# Side-chain changes in a nanobody against a Bacillota C_GCAxxG_C_C family protein

The starting design was a 120-residue nanobody modelled against a C_GCAxxG_C_C family protein from Bacillota. All structures and effects on binding were computed, and none has been tested experimentally.

Target sequence: MSRADIAKENFLKGYTCAQAVLLAFSDLTHADEETAKKISLPFGGGTGRLRLTCGSLSGAVMALGLLFSDTKTDPENKREVYAAVQELAARFKAENGSLICGELLTGAHLKADTAAAPEARTAEYYKKRPCPELVYSAAKILEEYLEEKGIAD

Starting design: QVQLQESGGGLVQPGGSLRLSCAASGSSSRFFLMGWYRQDPGKGRELVALIFIGGATKYAGSVKGRFTISRDNAKNTVYLEMSSLKPEDTAVYYCNAKKFAGPSDYDDFWGQGTQVTVSS

The predicted pose of the binder on its target:
């Protein structure tokens, strides 16, 4: 089962889109699972329902950061990581039309509500939302990117 | 030009320990991934352990719990601490390092290999 499938399953179990994608790469990142869930939770709903950067993409960027970021500040590593983020974002935008949660929701004829209270995770929620497919897309893009960098299972 | 220089191989009795080192030279940038592979005669190279520049590690199942990979990013050096060595760990061990080359590509560098022999 691909990490894209795992990410989509995670989202369907109720995780936020950022959590869903980040946790799908736990076998590579080895991030403490509880820490990963805590740090990624606020990036759901395009960062706390502010409807900014898609949480699926944010989750992929978090996984990328855990693998490719040096803890010592180094201008070259920073440049390389930023270029990698831009590449993931470009692929995500090409596939899905936007990086922005609000734009992705309105493109699916949904209101991009910013109230802090989360929406109920009903069968109808999952059928109408682009988010399960966005989660799948972000995880697939990262998995393909890693394979292109010579990182195989 | 990037060069990888391995050291620390040799002959050891079962249950013994060895420490492999691999220093990279000739690169102005760091490697996003460094690792160790091993090869039996007539077979392809098999993964032993990987370490990302961020510190995340991956191990082959056969060495998990016995081998520890680490790296010093400032020195562009990767290490493999091998303990509880078994005859089946006998192989040529190769250092590998990967560097970003473009959006869809990477530069791949290999050491010359160092022999590890575990025998009574």

Numbering is sequential along each chain and follows no antibody scheme. The binder's F32 (CDR1), F52 and I53 (CDR2) and F100 (CDR3) gathered around target F68. CDR2 also met the backbone of target L67, while CDR3 lay against target E148, K149 and G150. Binder R30 and K58 formed salt bridges with target D70 and D153, respectively.

Each design was made from the current lead, initially this nanobody, and only helpful changes were carried forward.

## A56→V

Binder A56, in CDR2, rested against target T29. Changing it to valine was predicted to be harmful. Valine kept that contact and reached target L67, but the backbone hydrogen bond between L67 and binder G54 disappeared. The branched side chain may have nudged the loop out of position.

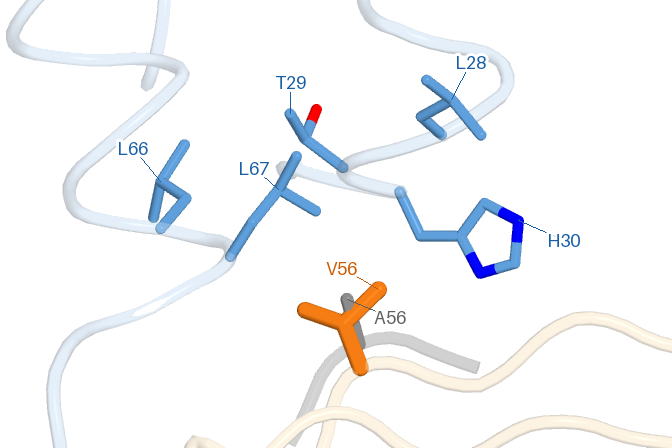
A56→V is shown with the old side chain in gray, the new one in orange, and target residues including T29 and L67 in blue. Dashes in these pictures mark polar contacts in a single prediction; some don't hold up in repeat predictions, and the text doesn't count them.

## F52→M

Binder F52 touched target L67, F68 and I151. With methionine there, the modelled interaction got weaker. Contact with F68 was lost, suggesting that a flexible chain covered this hydrophobic patch less well than a broad ring.

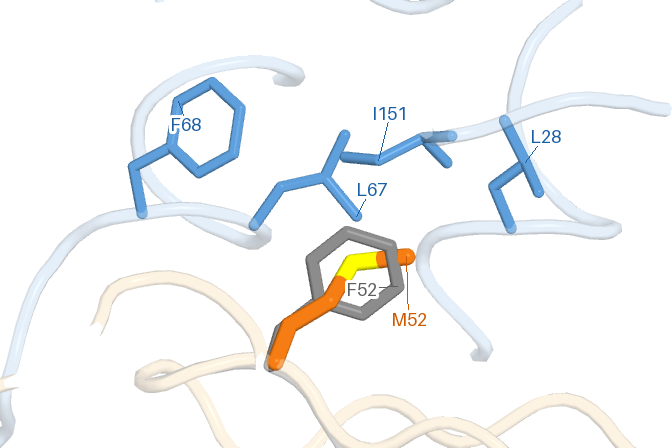
F52→M is shown with target L28, L67, F68 and I151.

## G102→L

Leucine replaced binder G102, whose backbone hydrogen-bonded to target K149. The change was predicted to be harmful. The bond was lost and leucine only grazed target R79. This part of CDR3 may depend on a backbone shape that glycine adopts easily.

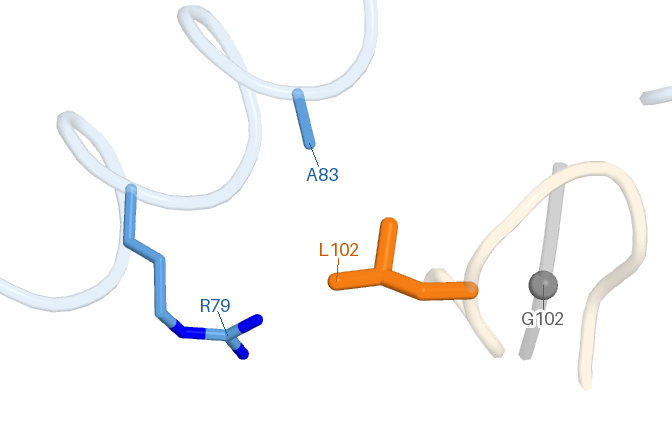
G102→L is shown near target R79 and A83.

## G54→K

Binder G54 shared a backbone-to-backbone hydrogen bond with target L67. Lysine here made the modelled interaction much weaker. The nanobody could no longer be placed reliably, possibly because a long side chain had no room so near the target backbone.

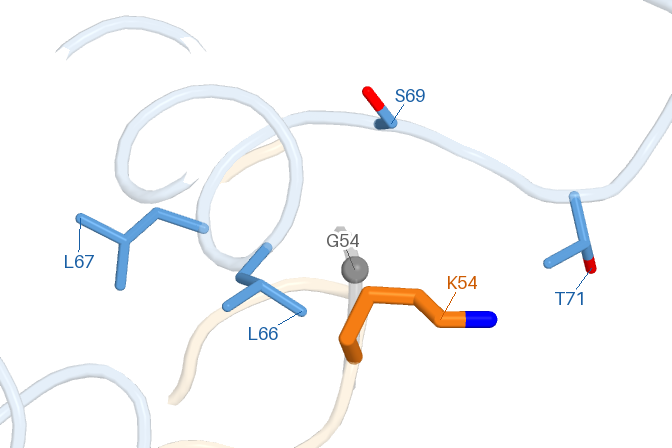
G54→K is shown with target L66, L67, S69 and T71.

## G102→W

Tryptophan replaced binder G102, a backbone partner of target K149. The modelled interaction weakened. The ring found no lasting contact and, as with leucine, the hydrogen bond vanished, again suggesting that bulk did not suit this position.

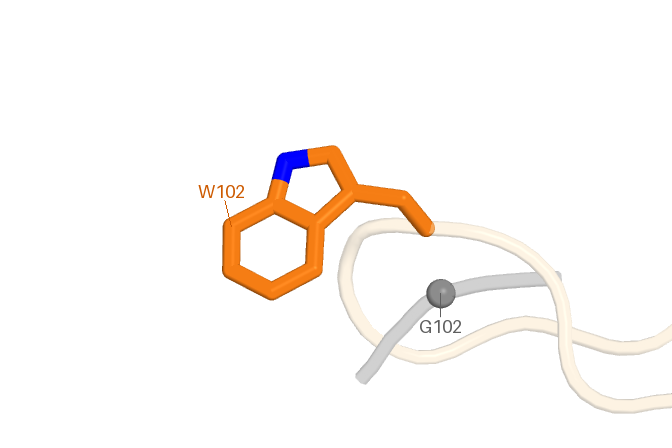
G102→W is shown with no target residue close enough to draw.

## F32→Y

Binder F32 lay against target F68 and K149. Tyrosine was predicted to be helpful, and this design became the current lead. The ring kept both contacts and added a hydrogen bond to the K149 backbone. Its hydroxyl probably supplied a polar anchor without disturbing the hydrophobic fit.

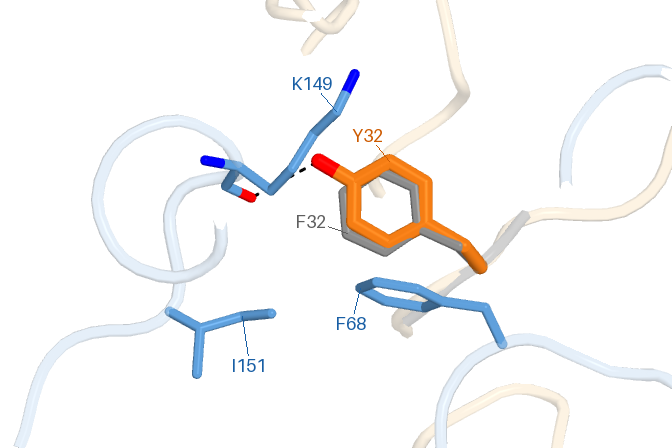
F32→Y is shown with target F68, K149 and I151.

## S28→A + G54→P

Binder S28 had no consistent target contact, while G54 bonded to the backbone of target L67. Alanine and proline together were predicted to be harmful.

A28 found no partner. P54 touched target L67 and F68 but lost the hydrogen bond, a plausible cost given that proline lacks a backbone NH. Binder F52 also lost target F68, and binder N73 lost its bond to target D70. New contacts from binder R30 to target D74 and binder L33 to target I151 apparently did not compensate.

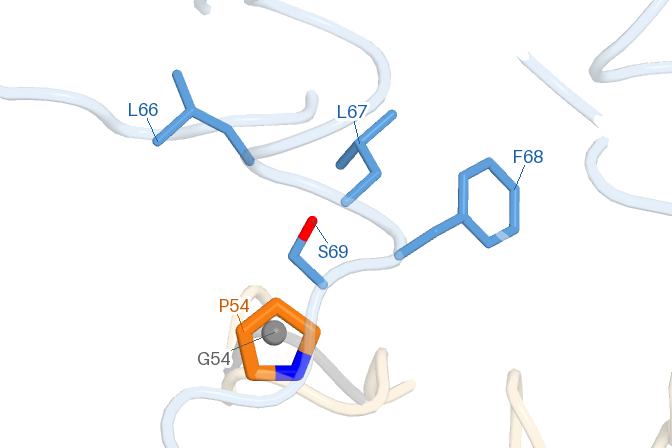
G54→P is shown with target L66, L67, F68 and S69.

## F52→Y + G54→M

This design changed binder F52, which contacted target L67, F68 and I151, along with G54 beside the L67 backbone. The modelled interaction became far weaker, and no dependable placement emerged. Crowding at position 54 would fit the lysine result, but tyrosine's own effect could not be separated.

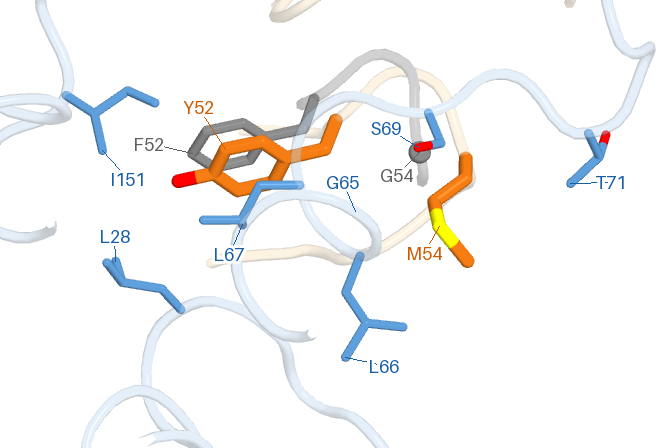
F52→Y + G54→M is shown with target residues including L66, L67 and I151.

## S104→R + D105→G

Binder S104 only brushed target E87, R91, E148 and K149, and the backbone of binder D105 bonded to K149. The pair of changes was predicted to be helpful and joined Y32 in the current lead.

R104 formed a salt bridge with target E148 and lay against target R91, despite the latter's matching charge. G105 kept the backbone bond. Binder P103 gained a backbone hydrogen bond to R91, and binder N73 settled against target D70. The salt bridge may have driven the gain, or glycine may have relaxed the loop while removing an acid near E148. Neither change was tried alone.

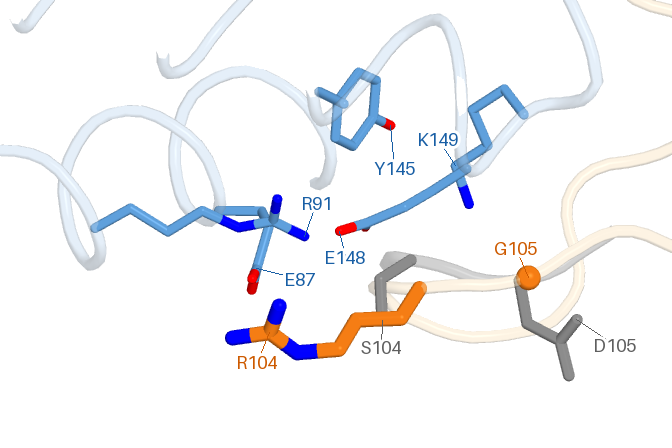
S104→R + D105→G is shown with target residues including R91, E148 and K149.

## G54→R + F100→I

Binder G54 held the backbone of target L67, while binder F100 touched target F68, E80 and K149. Arginine and isoleucine were predicted to be very harmful together. The resulting complex was too uncertain to assign contacts. Bulk at 54, loss of the ring at 100, or both could have been responsible.

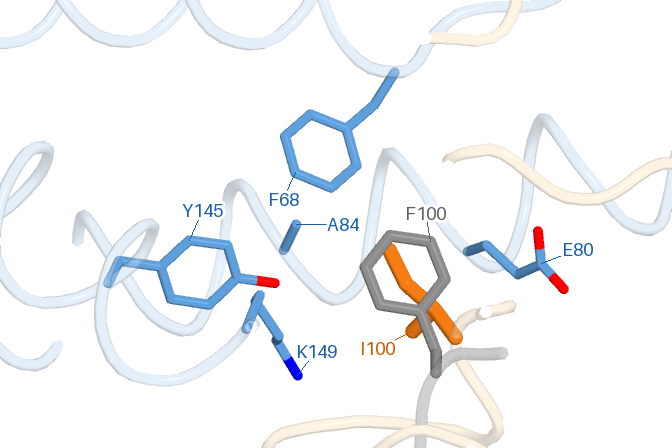
F100→I is shown with target residues including F68, E80 and K149.

## Y32→W + G54→H

Binder Y32 contacted target F68 and bonded to the K149 backbone, and binder G54 bonded to target L67. With tryptophan and histidine, the modelled interaction got much weaker. No reliable arrangement was found. Another large residue at 54 might have been enough to explain this, leaving tryptophan's effect unknown.

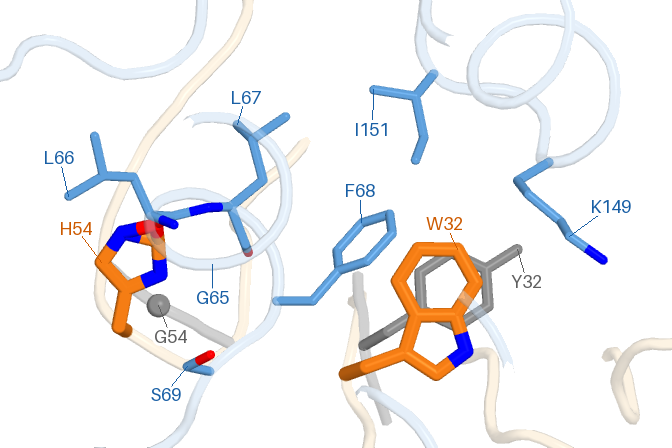
Y32→W + G54→H is shown with target residues including L67, F68 and K149.

## F52→L + K98→N

Binder F52 covered target L67, F68 and I151, and binder K98 leaned on target G150. Changing both was predicted to be strongly harmful. Leucine, like methionine, missed F68, while the shorter asparagine only skimmed target K149 and G150. Losses in two loops may have added up.

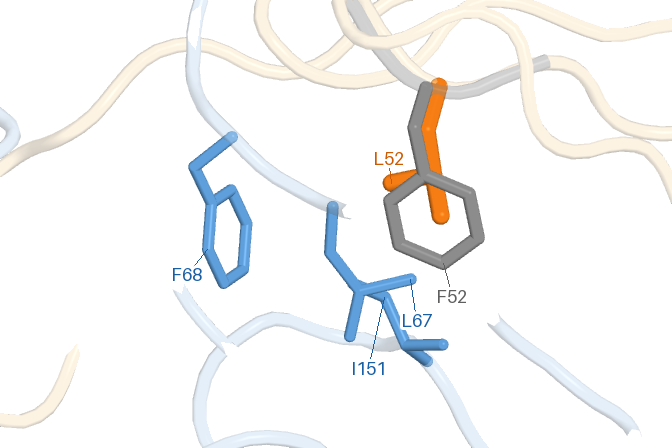
F52→L is shown with target L67, F68 and I151.

## G54→D

Aspartate replaced binder G54 at its backbone bond to target L67. The modelled interaction weakened sharply, and the nanobody's position became uncertain. Aspartate is fairly short, so its negative charge near backbone carbonyls may have mattered as well as its size.

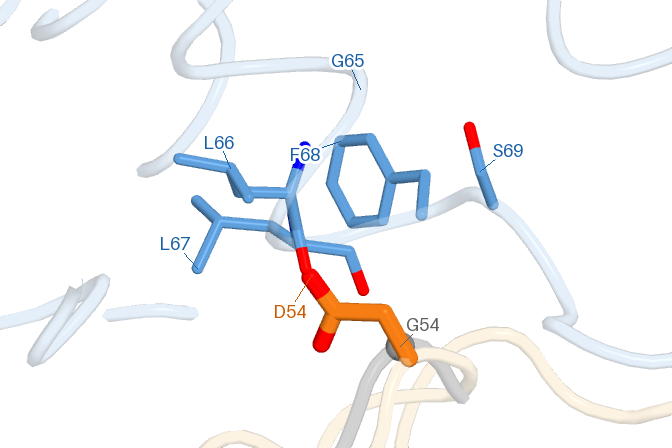
G54→D is laid onto the earlier design's pose, beside target G65 through S69.

## Y106→H

Binder Y106 lay along target E148, K149 and G150. Histidine was predicted to be harmless but no improvement, so the current lead stayed. It kept K149, lost G150 and hydrogen-bonded to the E148 backbone, while binder R30 gained a salt bridge to target D74. Gains and losses may have cancelled.

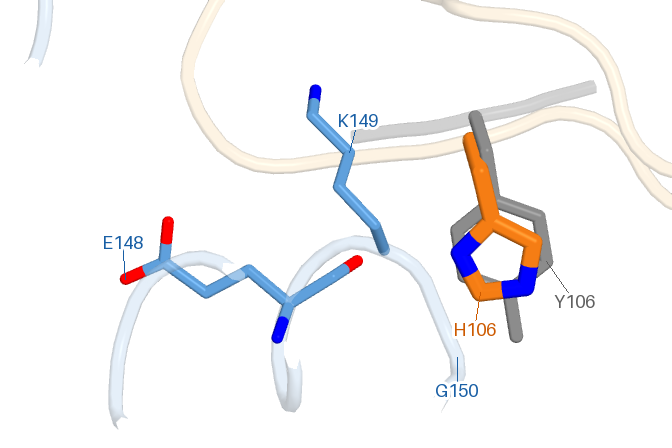
Y106→H is shown with target E148, K149 and G150.

## G54→S + D108→E

Binder G54 bonded to the backbone of target L67, whereas binder D108 had no lasting target contact. With serine and glutamate, the modelled interaction got stronger, and both entered the current lead.

Serine preserved the original bond, nestled against L67 and added hydrogen bonds to the backbones of target L66 and L67. Contacts from binder A56 to target T29 and binder R104 to target R91 loosened. E108 still had no partner, making serine the likelier contributor, though it was not isolated. A small, neutral hydrogen-bond donor seemed to suit a site where larger or charged residues had fared poorly.

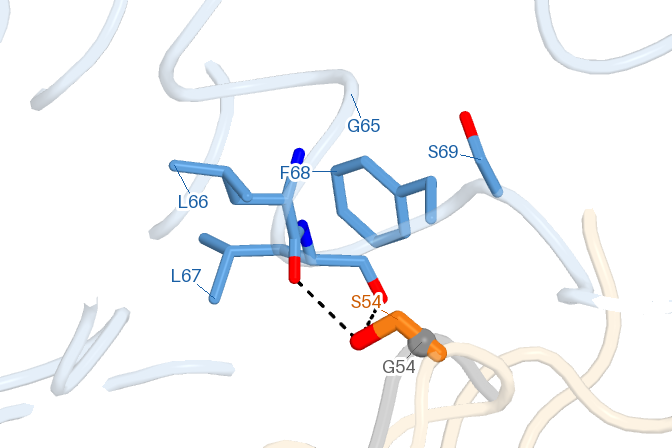
G54→S is shown with target G65 through S69.

## Y106→F

Phenylalanine removed the hydroxyl from binder Y106, which touched target E148, K149 and G150. The modelled interaction was about unchanged, and the current lead kept tyrosine. The same contacts remained, suggesting that the ring did most of the work.

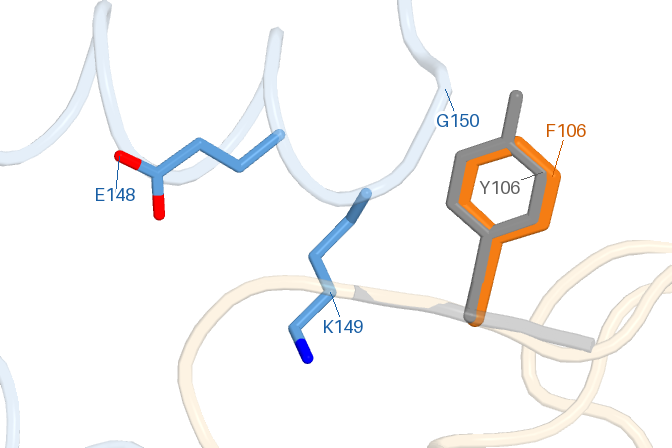
Y106→F is shown with target E148, K149 and G150.

## P103→W

Binder P103 touched target E87 and bonded through its backbone to target R91. Tryptophan was predicted to be harmful. It kept E87 but lost the R91 bond. Binder G102 also lost its bond to target K149, and binder R104 its close fit against target E148. Proline's rigidity had probably held these neighbours in place.

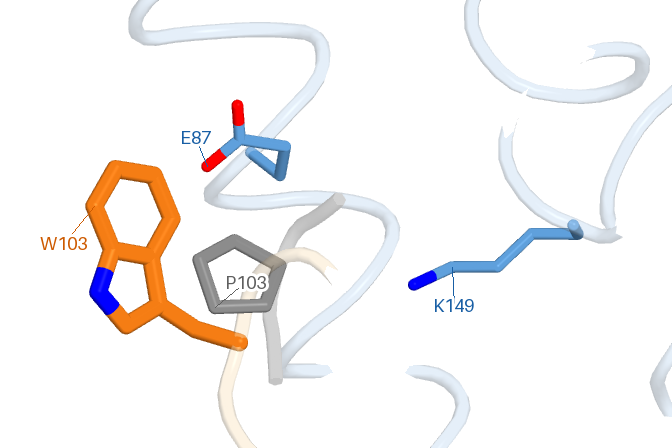
P103→W is shown with target E87 and K149.

## F32→Y + G54→S + S104→R + D105→G + D108→E

The best design carried these changes. Its modelled interaction was far stronger than that of the starting design, and its interface was predicted with confidence.

Final design: QVQLQESGGGLVQPGGSLRLSCAASGSSSRFYLMGWYRQDPGKGRELVALIFISGATKYAGSVKGRFTISRDNAKNTVYLEMSSLKPEDTAVYYCNAKKFAGPRGYDEFWGQGTQVTVSS

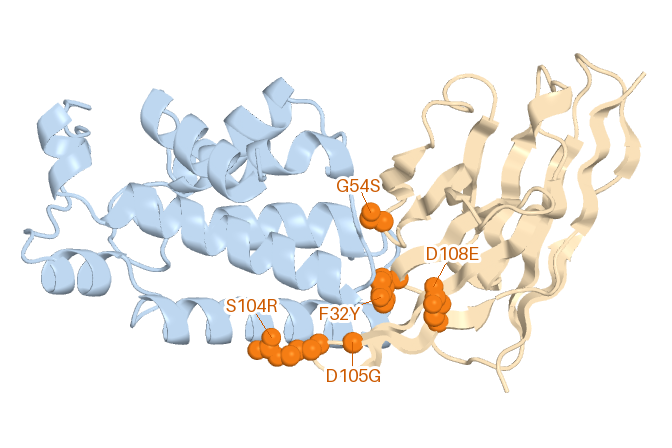
The final complex is shown with the target in pale blue, the binder in pale orange and the changed side chains as orange spheres.

## What this target wants from a binder

The predictions favored aromatic binder residues around target F68: phenylalanine at 52, and tyrosine at 32, which also bonded to the backbone of target K149. Binder F100 shared this patch but was never changed alone. Binder position 54 favored glycine or serine, keeping the backbone bond to target L67.

In CDR3, the predictions favored G102 and P103, probably for loop shape, and the R104 and G105 pair facing target E148 and K149. Binder position 106 accepted tyrosine, phenylalanine or histidine. Binder R30 and N73 offered polar contacts to target D70, though neither was varied.

The predictions argued against bulky, charged or proline residues at binder position 54, non-aromatic replacements at 52, valine at 56, and large side chains at 102 or 103. Added bulk never made up for a lost backbone hydrogen bond in these models.